# Refining a minibinder against a Pseudomonas histidine phosphatase family protein

Target sequence, possibly a single domain of the protein: MLIRHEERCDHSSNPCLGPDEGITIIGGQRAKETGIHLKAYFDFDDTDVFTSPMTRTVQTSDFMLGNASLLSDREAICGNDIVDKLLEHKNSGRNLIVMTHNTCMKDLIRSSGYRHSWSPEYGSLLFAKTTSKNKIQIVGTLNADDFPKYPSSI

Starting binder, 65 residues: DVIKEGKKILKIAVKGLKSGKMTTDEARELQEEIEDPLMKNKSAEAKALRVAFIMLIMFYGKKDN

Here is the predicted structure of the unmutated complex.
């Protein structure tokens, strides 16, 4: 799963949570609400969480997920080789979450051959799985506001 | 009606995954049959079905996602 960081403070008139290169106060609240929705579907203890090292991604992951390992740079899981980078970080039997940027999410859309174009919004989620051929297939995309008030029974 | 068809396909995928007779790759193929109509439908029910399909394929019964 790839997630775009929440609303940038330096691109918004909304109040800052902390420094200008971070997220807005509203962005932090939305990240926390998304985290509450996600807990209805899977166990965070069975999940490896990585974040790009930017203040906005670190803050978003702290509110949404609680724990995250820092990536070496903004582009560590990005670019034309993003599928290989994701497979290098994926552990069998565990979920993988990467708190990242819209450009990296678009790189995965392109590299996976996903037939829908999508412009990731702040706090949006890109869901992907490994295939039987050790490749990555996109399962779908959600905006933060797409979660139902009550989770559907599976 | 796209909502009725989406619910029917979701039930097939749920039963197939629970019984072990269906893989997540096969469940994704079923999701793809209804994905475009559900994405075009702006209703809360269509959105809830989209979320339910995604979460089913991602997290139900398998840890290879």
């Amino acid at each position: 799963m790839l997630i775009r960081h929440e609303e940038r403070c330096d691109h918004s008139s909304n109040p800052c949570l902390g420094p200008d290169e971070g997220i807005t106060i509203i962005g932090g609240q939305r990240a926390k609400e998304t985290g509450i929705h996600l807990k209805a579907y899977f166990d965070f203890d069975d999940t490896d969480v990585f974040t790009s090292p930017m203040t906005r991604t670190v803050q978003t992951s702290d509110f949404m997920l609680g724990n995250a390992s820092l990536l070496s740079d903004r582009e560590a899981i990005c670019g034309n080789d993003i599928v290989d980078k994701l497979l290098e970080h994926k552990n069998s039997g565990r979920n993988l979450i990467v708190m990242t940027h819209n450009t990296c999410m678009k790189d995965l859309i392109r590299s996976s051959g996903y037939r829908h174009s999508w412009s990731p919004e702040y706090g949006s989620l890109l869901f992907a799985k490994t295939t039987s051929k050790n490749k990555i297939q996109i399962v779908g995309t959600l905006n933060a506001d797409d979660f139902p008030k009550y989770p559907s029974s599976i | 009606d796209v909502i009725k068809e989406g619910k029917k396909i979701l039930k097939i995928a749920v039963k197939g995954l629970k019984s072990g007779k269906m893989t997540t790759d096969e469940a994704r193929e079923l999701q793809e049959e209804i994905e475009d109509p559900l994405m075009k439908n702006k209703s809360a029910e269509a959105k809830a079905l989209r979320v339910a399909f995604i979460m089913l394929i991602m997290f139900y019964g398998k840890k290879d996602n």

Binder helix 3 lay across a largely nonpolar target surface that included Y41, F42, F127, V139 and L142. Helix 2 made mostly polar contacts beside it, reaching target R115, H116 and K129. All structures and changes in binding described here were computed, and none was confirmed by experiment.

Each step added mutations to the best design so far and was compared with it. Mutated positions always belong to the binder.

## Step 1: K18→L/I57→E

K18 in helix 1 grazed target I154, while I57 in helix 3 packed against target K129 and V139. The pair was predicted to destabilize the complex greatly and was dropped.

L18 found no steady partner. E57 stayed against target V139 and formed a salt bridge with K129, while binder D25 lost its own. The new bridge probably could not repay the loss of isoleucine's nonpolar bulk.

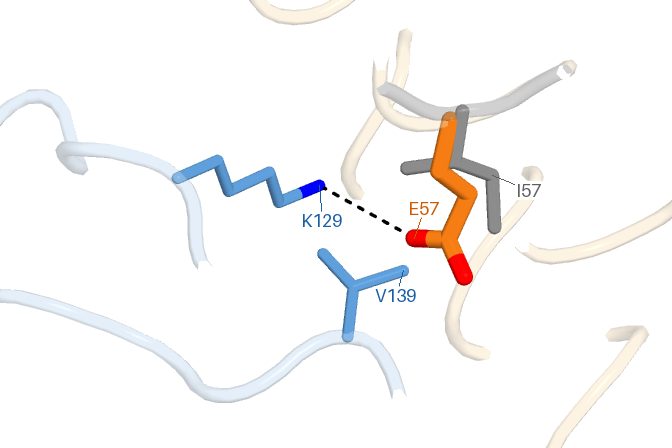
I57→E beside target K129 and V139, with the old side chain gray, the new one orange and target residues blue. Each close-up shows one of several predicted models, with close polar atoms joined by dashes; the description keeps to bonds found in a majority of the models.

## Step 2: K18→I/D25→E/D36→E

K18 skimmed target I154. In helix 2, D25 formed a salt bridge with target K129, and D36 bonded to target R115 and H116. Predicted binding was about the same, and the starting design was retained.

I18 had no lasting contact, and both longer acids lost the salt bridges. Binder E35 gained a hydrogen bond to target Y114. These exposed charge pairs may have contributed little, since water competes for them.

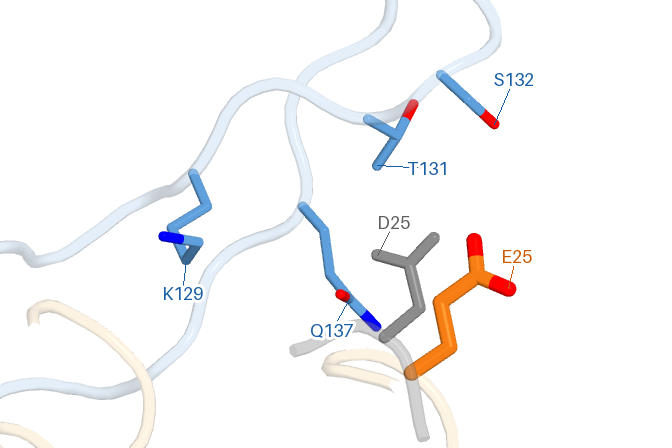
D25→E with target K129, T131, S132 and Q137.

## Step 3: R28→N/L56→E

R28 in helix 2 lay against target V139 and hydrogen-bonded to its backbone, and L56 in helix 3 touched target I154. The variant was expected to be a weaker binder and was set aside.

N28 only brushed the target, and E56 made no steady contact. Asparagine probably lacked arginine's reach, though the lost leucine packing could also have mattered.

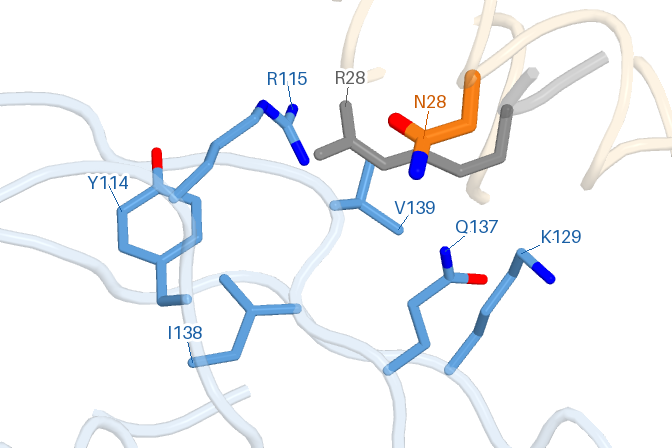
R28→N with nearby target R115, Q137, I138 and V139.

## Step 4: K47→Y/M55→V

In helix 3, K47 formed a salt bridge with target D146, and M55 nestled against target Y41, F127 and F147. These mutations were expected to hurt badly and were discarded.

The binder shifted. Y47 packed against target D146 and F147 and bonded to the F147 backbone, but lacked the charge for a salt bridge. V55 reached only target F42, suggesting that valine was too short for this aromatic cluster.

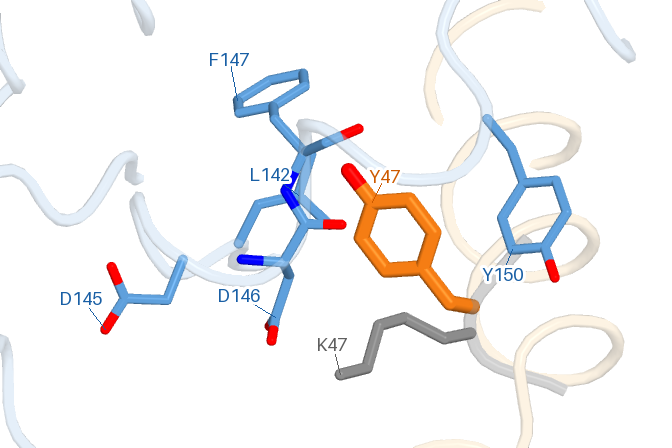
K47→Y among target L142, D145, D146, F147 and Y150.

## Step 5: T24→Y/M58→N/F59→V

T24 in helix 2 rested on target K129. In helix 3, M58 contacted target F127, A128 and V139, and F59 contacted target Y41, F42 and N95. Severe destabilization was predicted, so none was kept.

No reliable binding arrangement emerged. Placing a polar amide on a nonpolar surface while removing the neighboring ring is a plausible cause, but bulky Y24 may have contributed.

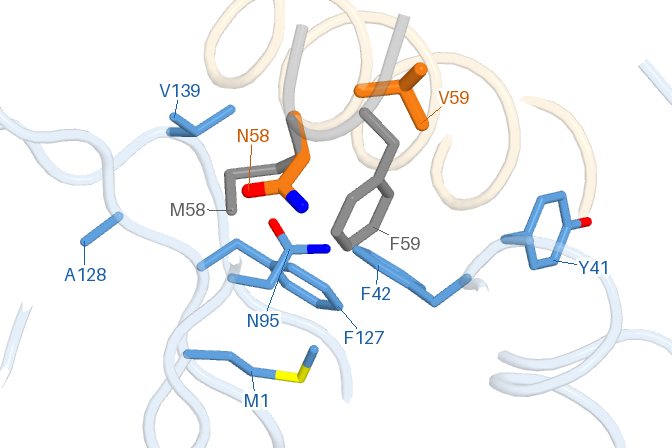
M58→N/F59→V with target Y41, F42, N95, F127, A128 and V139.

## Step 6: K18→G/D25→E/R50→S

K18 lightly touched target I154, D25 paired with target K129, and R50 in helix 3 hydrogen-bonded to the backbone of target T141. The model pointed to a weaker binder, and the starting design stood.

E25 kept the salt bridge this time, while G18 and S50 had no steady contacts. Serine was probably too short to replace arginine, and glycine may have loosened helix 1.

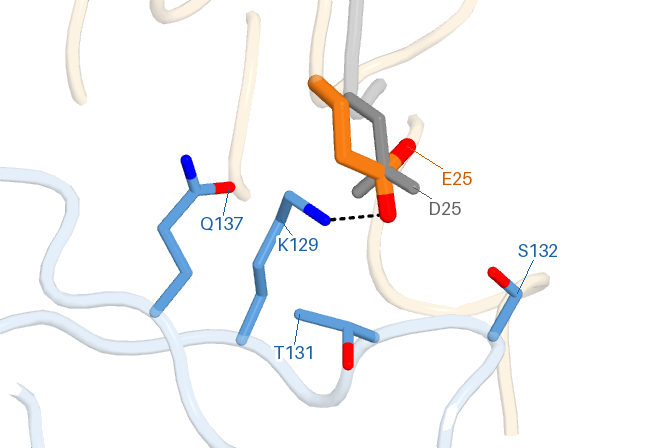
D25→E near target K129, T131, S132 and Q137.

## Step 7: M58→A/Y60→M

M58 covered target F127, A128 and V139, whereas Y60, also in helix 3, had no stable partner. The mutations were expected to make little difference and were not adopted.

A58 still touched target F127, M60 reached target I154, and binder F59 moved onto F127. Position 58 apparently tolerated a small nonpolar residue, perhaps because its neighbors compensated.

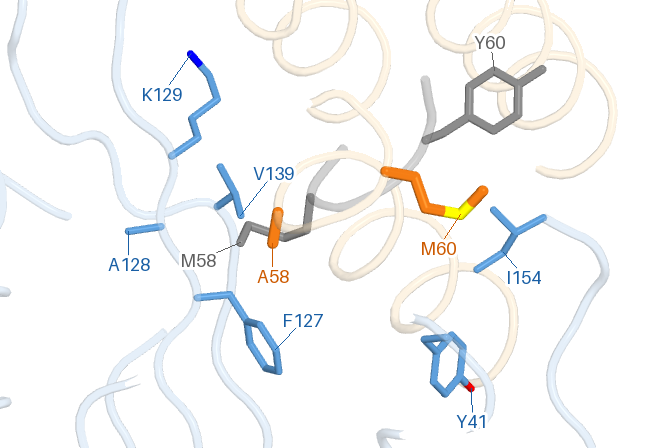
M58→A/Y60→M with target Y41, F127, A128, V139 and I154.

## Step 8: R28→M/E32→I/I54→L

R28 bonded to the target V139 backbone, and E32 in helix 2 grazed target R115 and Q137. I54 in helix 3 sat on target F127, V139, G140 and L142. This combination was expected to be a much weaker binder and was rejected.

L54 kept the same partners, I32 packed against target R115, and M28 lay on target K129, Q137 and V139. Methionine's side chain cannot donate arginine's hydrogen bond, and leucine may have fitted less snugly, but the contacts did not explain so large a drop.

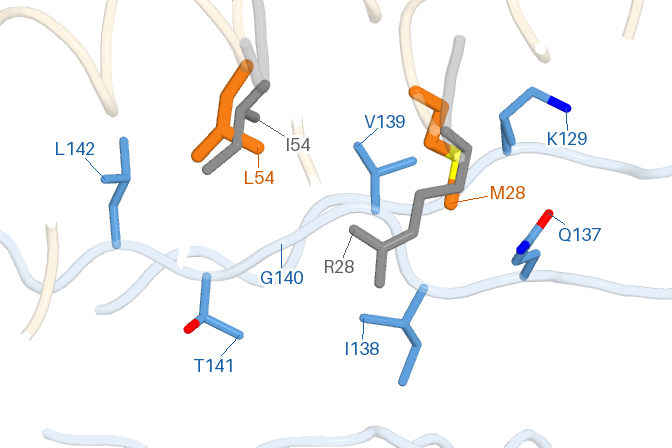
I54→L/R28→M along target Q137 through L142, with K129 nearby.

## Step 9: E33→L/P37→G

Neither E33 nor P37, both in helix 2, had a steady contact with the target. Replacing them was predicted to stabilize the complex, and this became the best design so far.

The new residues made no steady contacts either. Elsewhere, binder T24 gained a hydrogen bond to target K129 and D25 bonded to target S132, while F59 lost its packing. Proline disrupts a helix's backbone hydrogen bonds, so its removal may have let helix 2 settle differently, although the effect of L33 could not be separated.

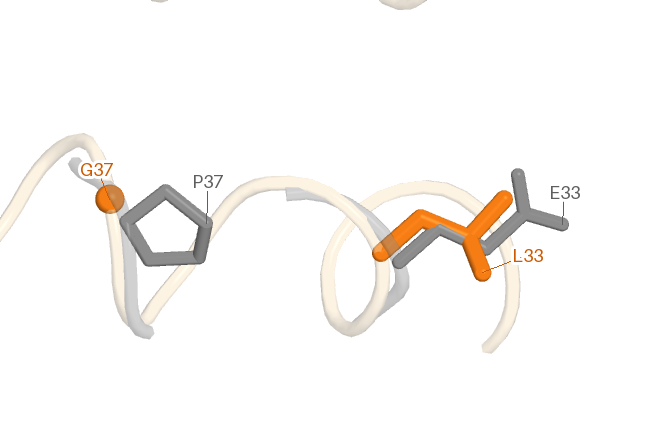
E33→L/P37→G, with no target residue close enough to be drawn.

## Step 10: R28→S/D36→P/N65→T

R28 now packed against target Q137 and V139 and bonded to the I138 backbone. D36 engaged target R115 and H116, and N65, in the binder's tail, skimmed target S92, T130 and T131. The changes were expected to hurt, leaving the step 9 design in place.

T65 bonded through its backbone to target S92, but S28 barely reached the target, and P36 merely rested on target H116. Shortening residue 28 and putting proline back into helix 2 were both plausible costs.

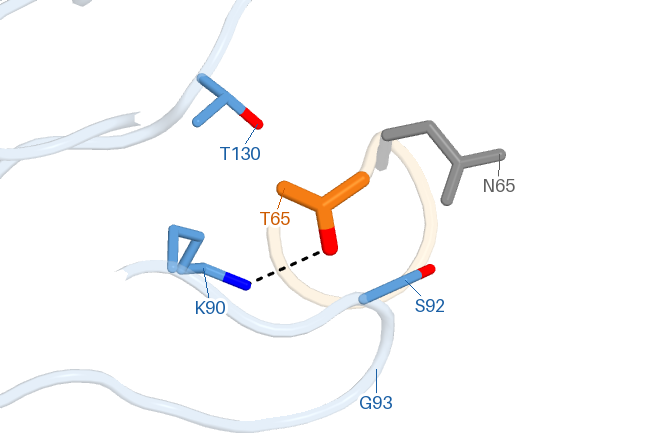
N65→T beside target K90, S92, G93 and T130.

## Step 11: D25→Y/K47→H/M58→W

D25 engaged target K129, T131 and S132, and K47 paired with target D146. M58 lay against target F42, F127, A128 and V139. A far weaker binder was predicted, and the set was abandoned.

Y25 and H47 both lost the salt bridges. W58 spread across target M1, F42, N95 and F127 and bonded to the A128 backbone, but binder I54, M55 and I57 each gave up some packing. The large ring may have crowded its neighbors.

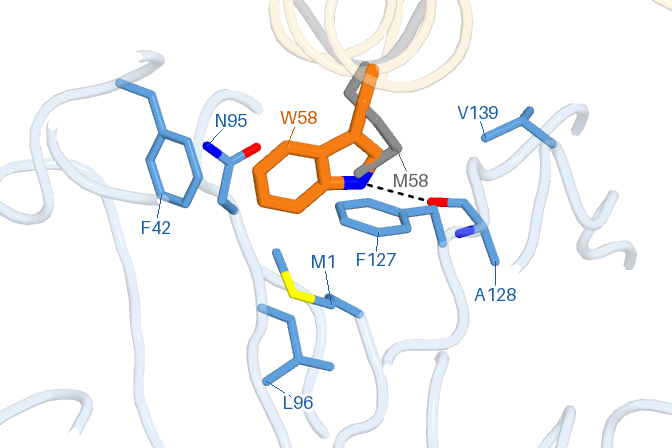
M58→W among target M1, F42, N95, F127, A128 and V139.

## Step 12: T24→S/D25→E

T24 packed against and hydrogen-bonded to target K129, while D25 linked target K129, T131 and S132. These conservative swaps were predicted to destabilize the complex and were not kept.

S24 lost the hydrogen bond, and E25 only grazed target T131 and Q137. Glutamate had been tolerated in step 2, but aspartate had since gained bonds to target S132, so its exact length may have mattered more. T24→S could also have been responsible.

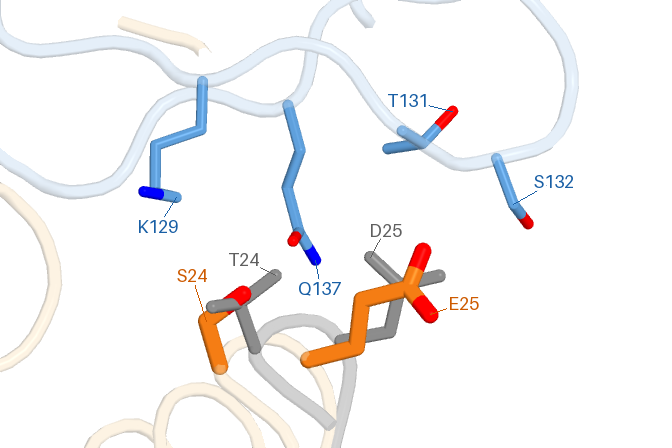
D25→E/T24→S with target K129, T131, S132 and Q137.

## Step 13: K47→D/M58→E/D64→Y

K47 paired with target D146, M58 occupied the nonpolar surface around target F127, and D64 in the tail bonded through its backbone to target T130. The trio was expected to hurt severely and was discarded.

The model could not place this binder confidently. D47 would probably have repelled target D146, and E58 would have pressed a charge against nonpolar groups.

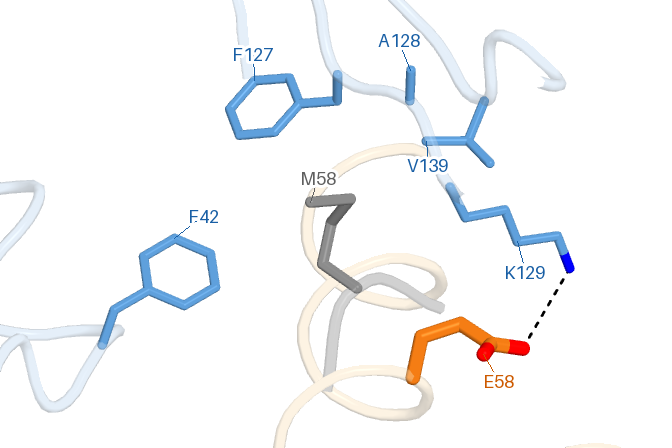
M58→E with target F42, F127, A128, K129 and V139.

## Step 14: V14→T/V51→I/G61→A

V14 in helix 1 and G61 in helix 3 had no steady contacts, while V51 in helix 3 touched target Y41, L142 and P148. The result was expected to be a stronger binder, and all three mutations joined L33 and G37 in the best design so far.

T14 stayed off the target, I51 packed only on target L142, and A61 reached target K129. Alanine and isoleucine favor helices more than the residues they replaced, so a firmer helix 3 may have helped alongside the new packing. No mutation could be credited alone.

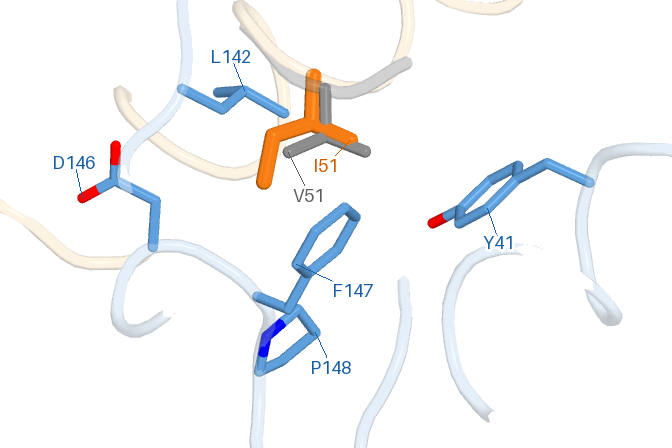
V51→I with target Y41, L142, D146, F147 and P148.

## Step 15: A48→V/I51→R/K62→Y

In helix 3, A48 had no regular partner and I51 rested on target L142. K62 formed a salt bridge with target D46, packed along G93, R94 and N95, and made backbone bonds to K90 and G93. The mutations were predicted to destabilize the complex sharply and were dropped.

No dependable model of the complex resulted. R51 probably put a charge on a nonpolar patch, while Y62 could not have paired with target D46 as lysine did.

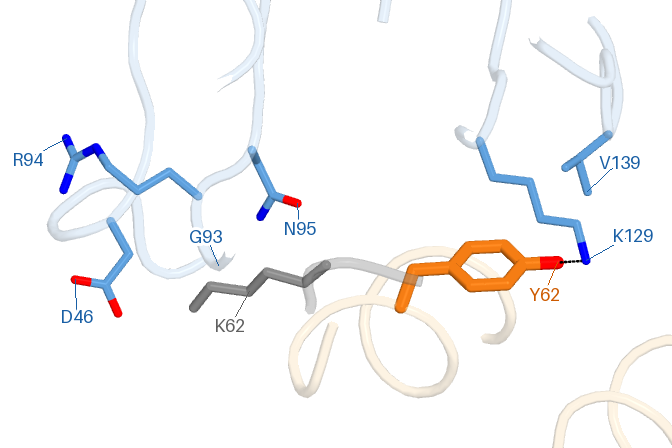
K62→Y near target D46, G93, R94 and N95.

## Step 16: M39→E/I51→V/M55→V

M39 in helix 2 leaned on target H116, I51 on target L142, and M55 on target Y41, F42, F127 and F147. Predicted binding was much weaker, so the step 14 design stayed.

E39 lost contact, V51 touched a wider patch, and V55 no longer reached target F127 or F147. Valine at 51 had served in earlier designs, whereas M55→V had also accompanied the large loss in step 4, making it the likeliest culprit.

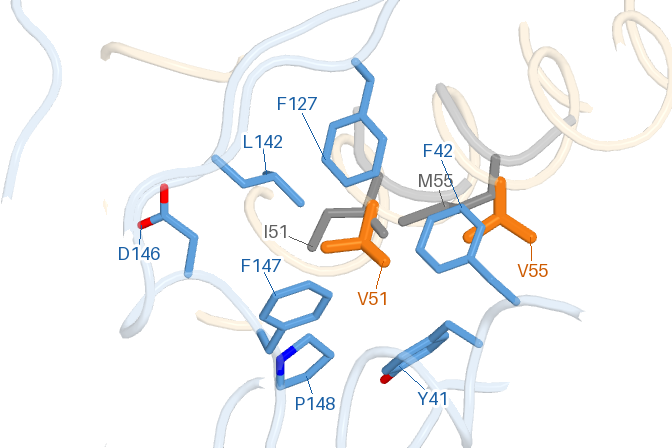
I51→V/M55→V with target Y41, F42, F127, L142 and F147.

## Step 17: I57→V/A61→H/N65→H

I57 packed against target K129 and V139, A61 touched target K129, and the N65 backbone bonded to target S92. These substitutions were expected to hurt greatly and were rejected.

V57 kept its partners, H61 added hydrogen bonds to target T130, and H65 added a backbone bond to target G93. Binder D25 and K47 lost some packing. The contacts did not account for the decline, though the smaller V57 may have fitted more loosely.

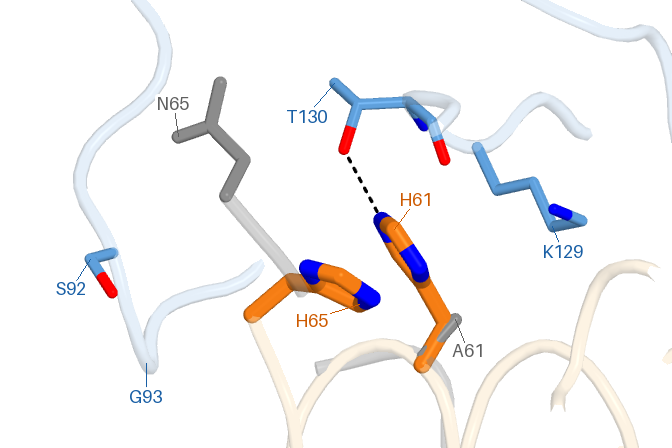
N65→H/A61→H with target S92, G93, K129 and T130, the old binder overlaid on the new pose.

## The resulting design

The best design overall came from step 14 and carried V14→T/E33→L/P37→G/V51→I/G61→A. It was expected to be a stronger binder than the starting design, and its interface was modelled with confidence.

Final binder: DVIKEGKKILKIATKGLKSGKMTTDEARELQELIEDGLMKNKSAEAKALRIAFIMLIMFYAKKDN

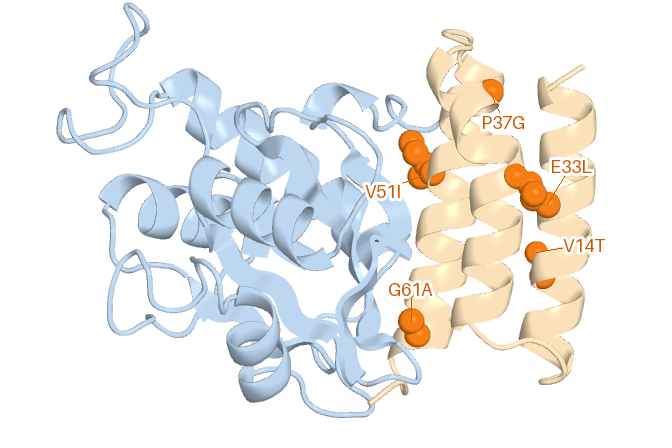
The final complex, with the target pale blue, the binder pale orange and side chains that differ from the start as orange spheres.

## What this target wants

The predictions favor a nonpolar face on binder helix 3: I51 on target L142, I54 and I57 over target V139, and the long, flexible M55 among target Y41, F42, F127 and F147. Binder position 58 suited methionine and tolerated alanine, while a small A61 fitted against target K129.

Around this face, they favor polar side chains of matching charge and reach. Binder K47 and R50 faced target D146, K62 paired with target D46, T24 and D25 met target K129, and R28 reached the backbone of target I138. Binder E35, D36 and M39 covered the target's R115 and H116 loop, although individual salt bridges there appeared dispensable.

The predictions argue against charges on the nonpolar face, valine at 55, polar or very bulky residues at 58, loss of the basic residues at 28 and 47, and proline within helix 2. Since mutations were always tested in groups, these preferences remain inferences. Both predicted gains included changes away from the interface, so the binder's own helices deserve as much attention as its contacts.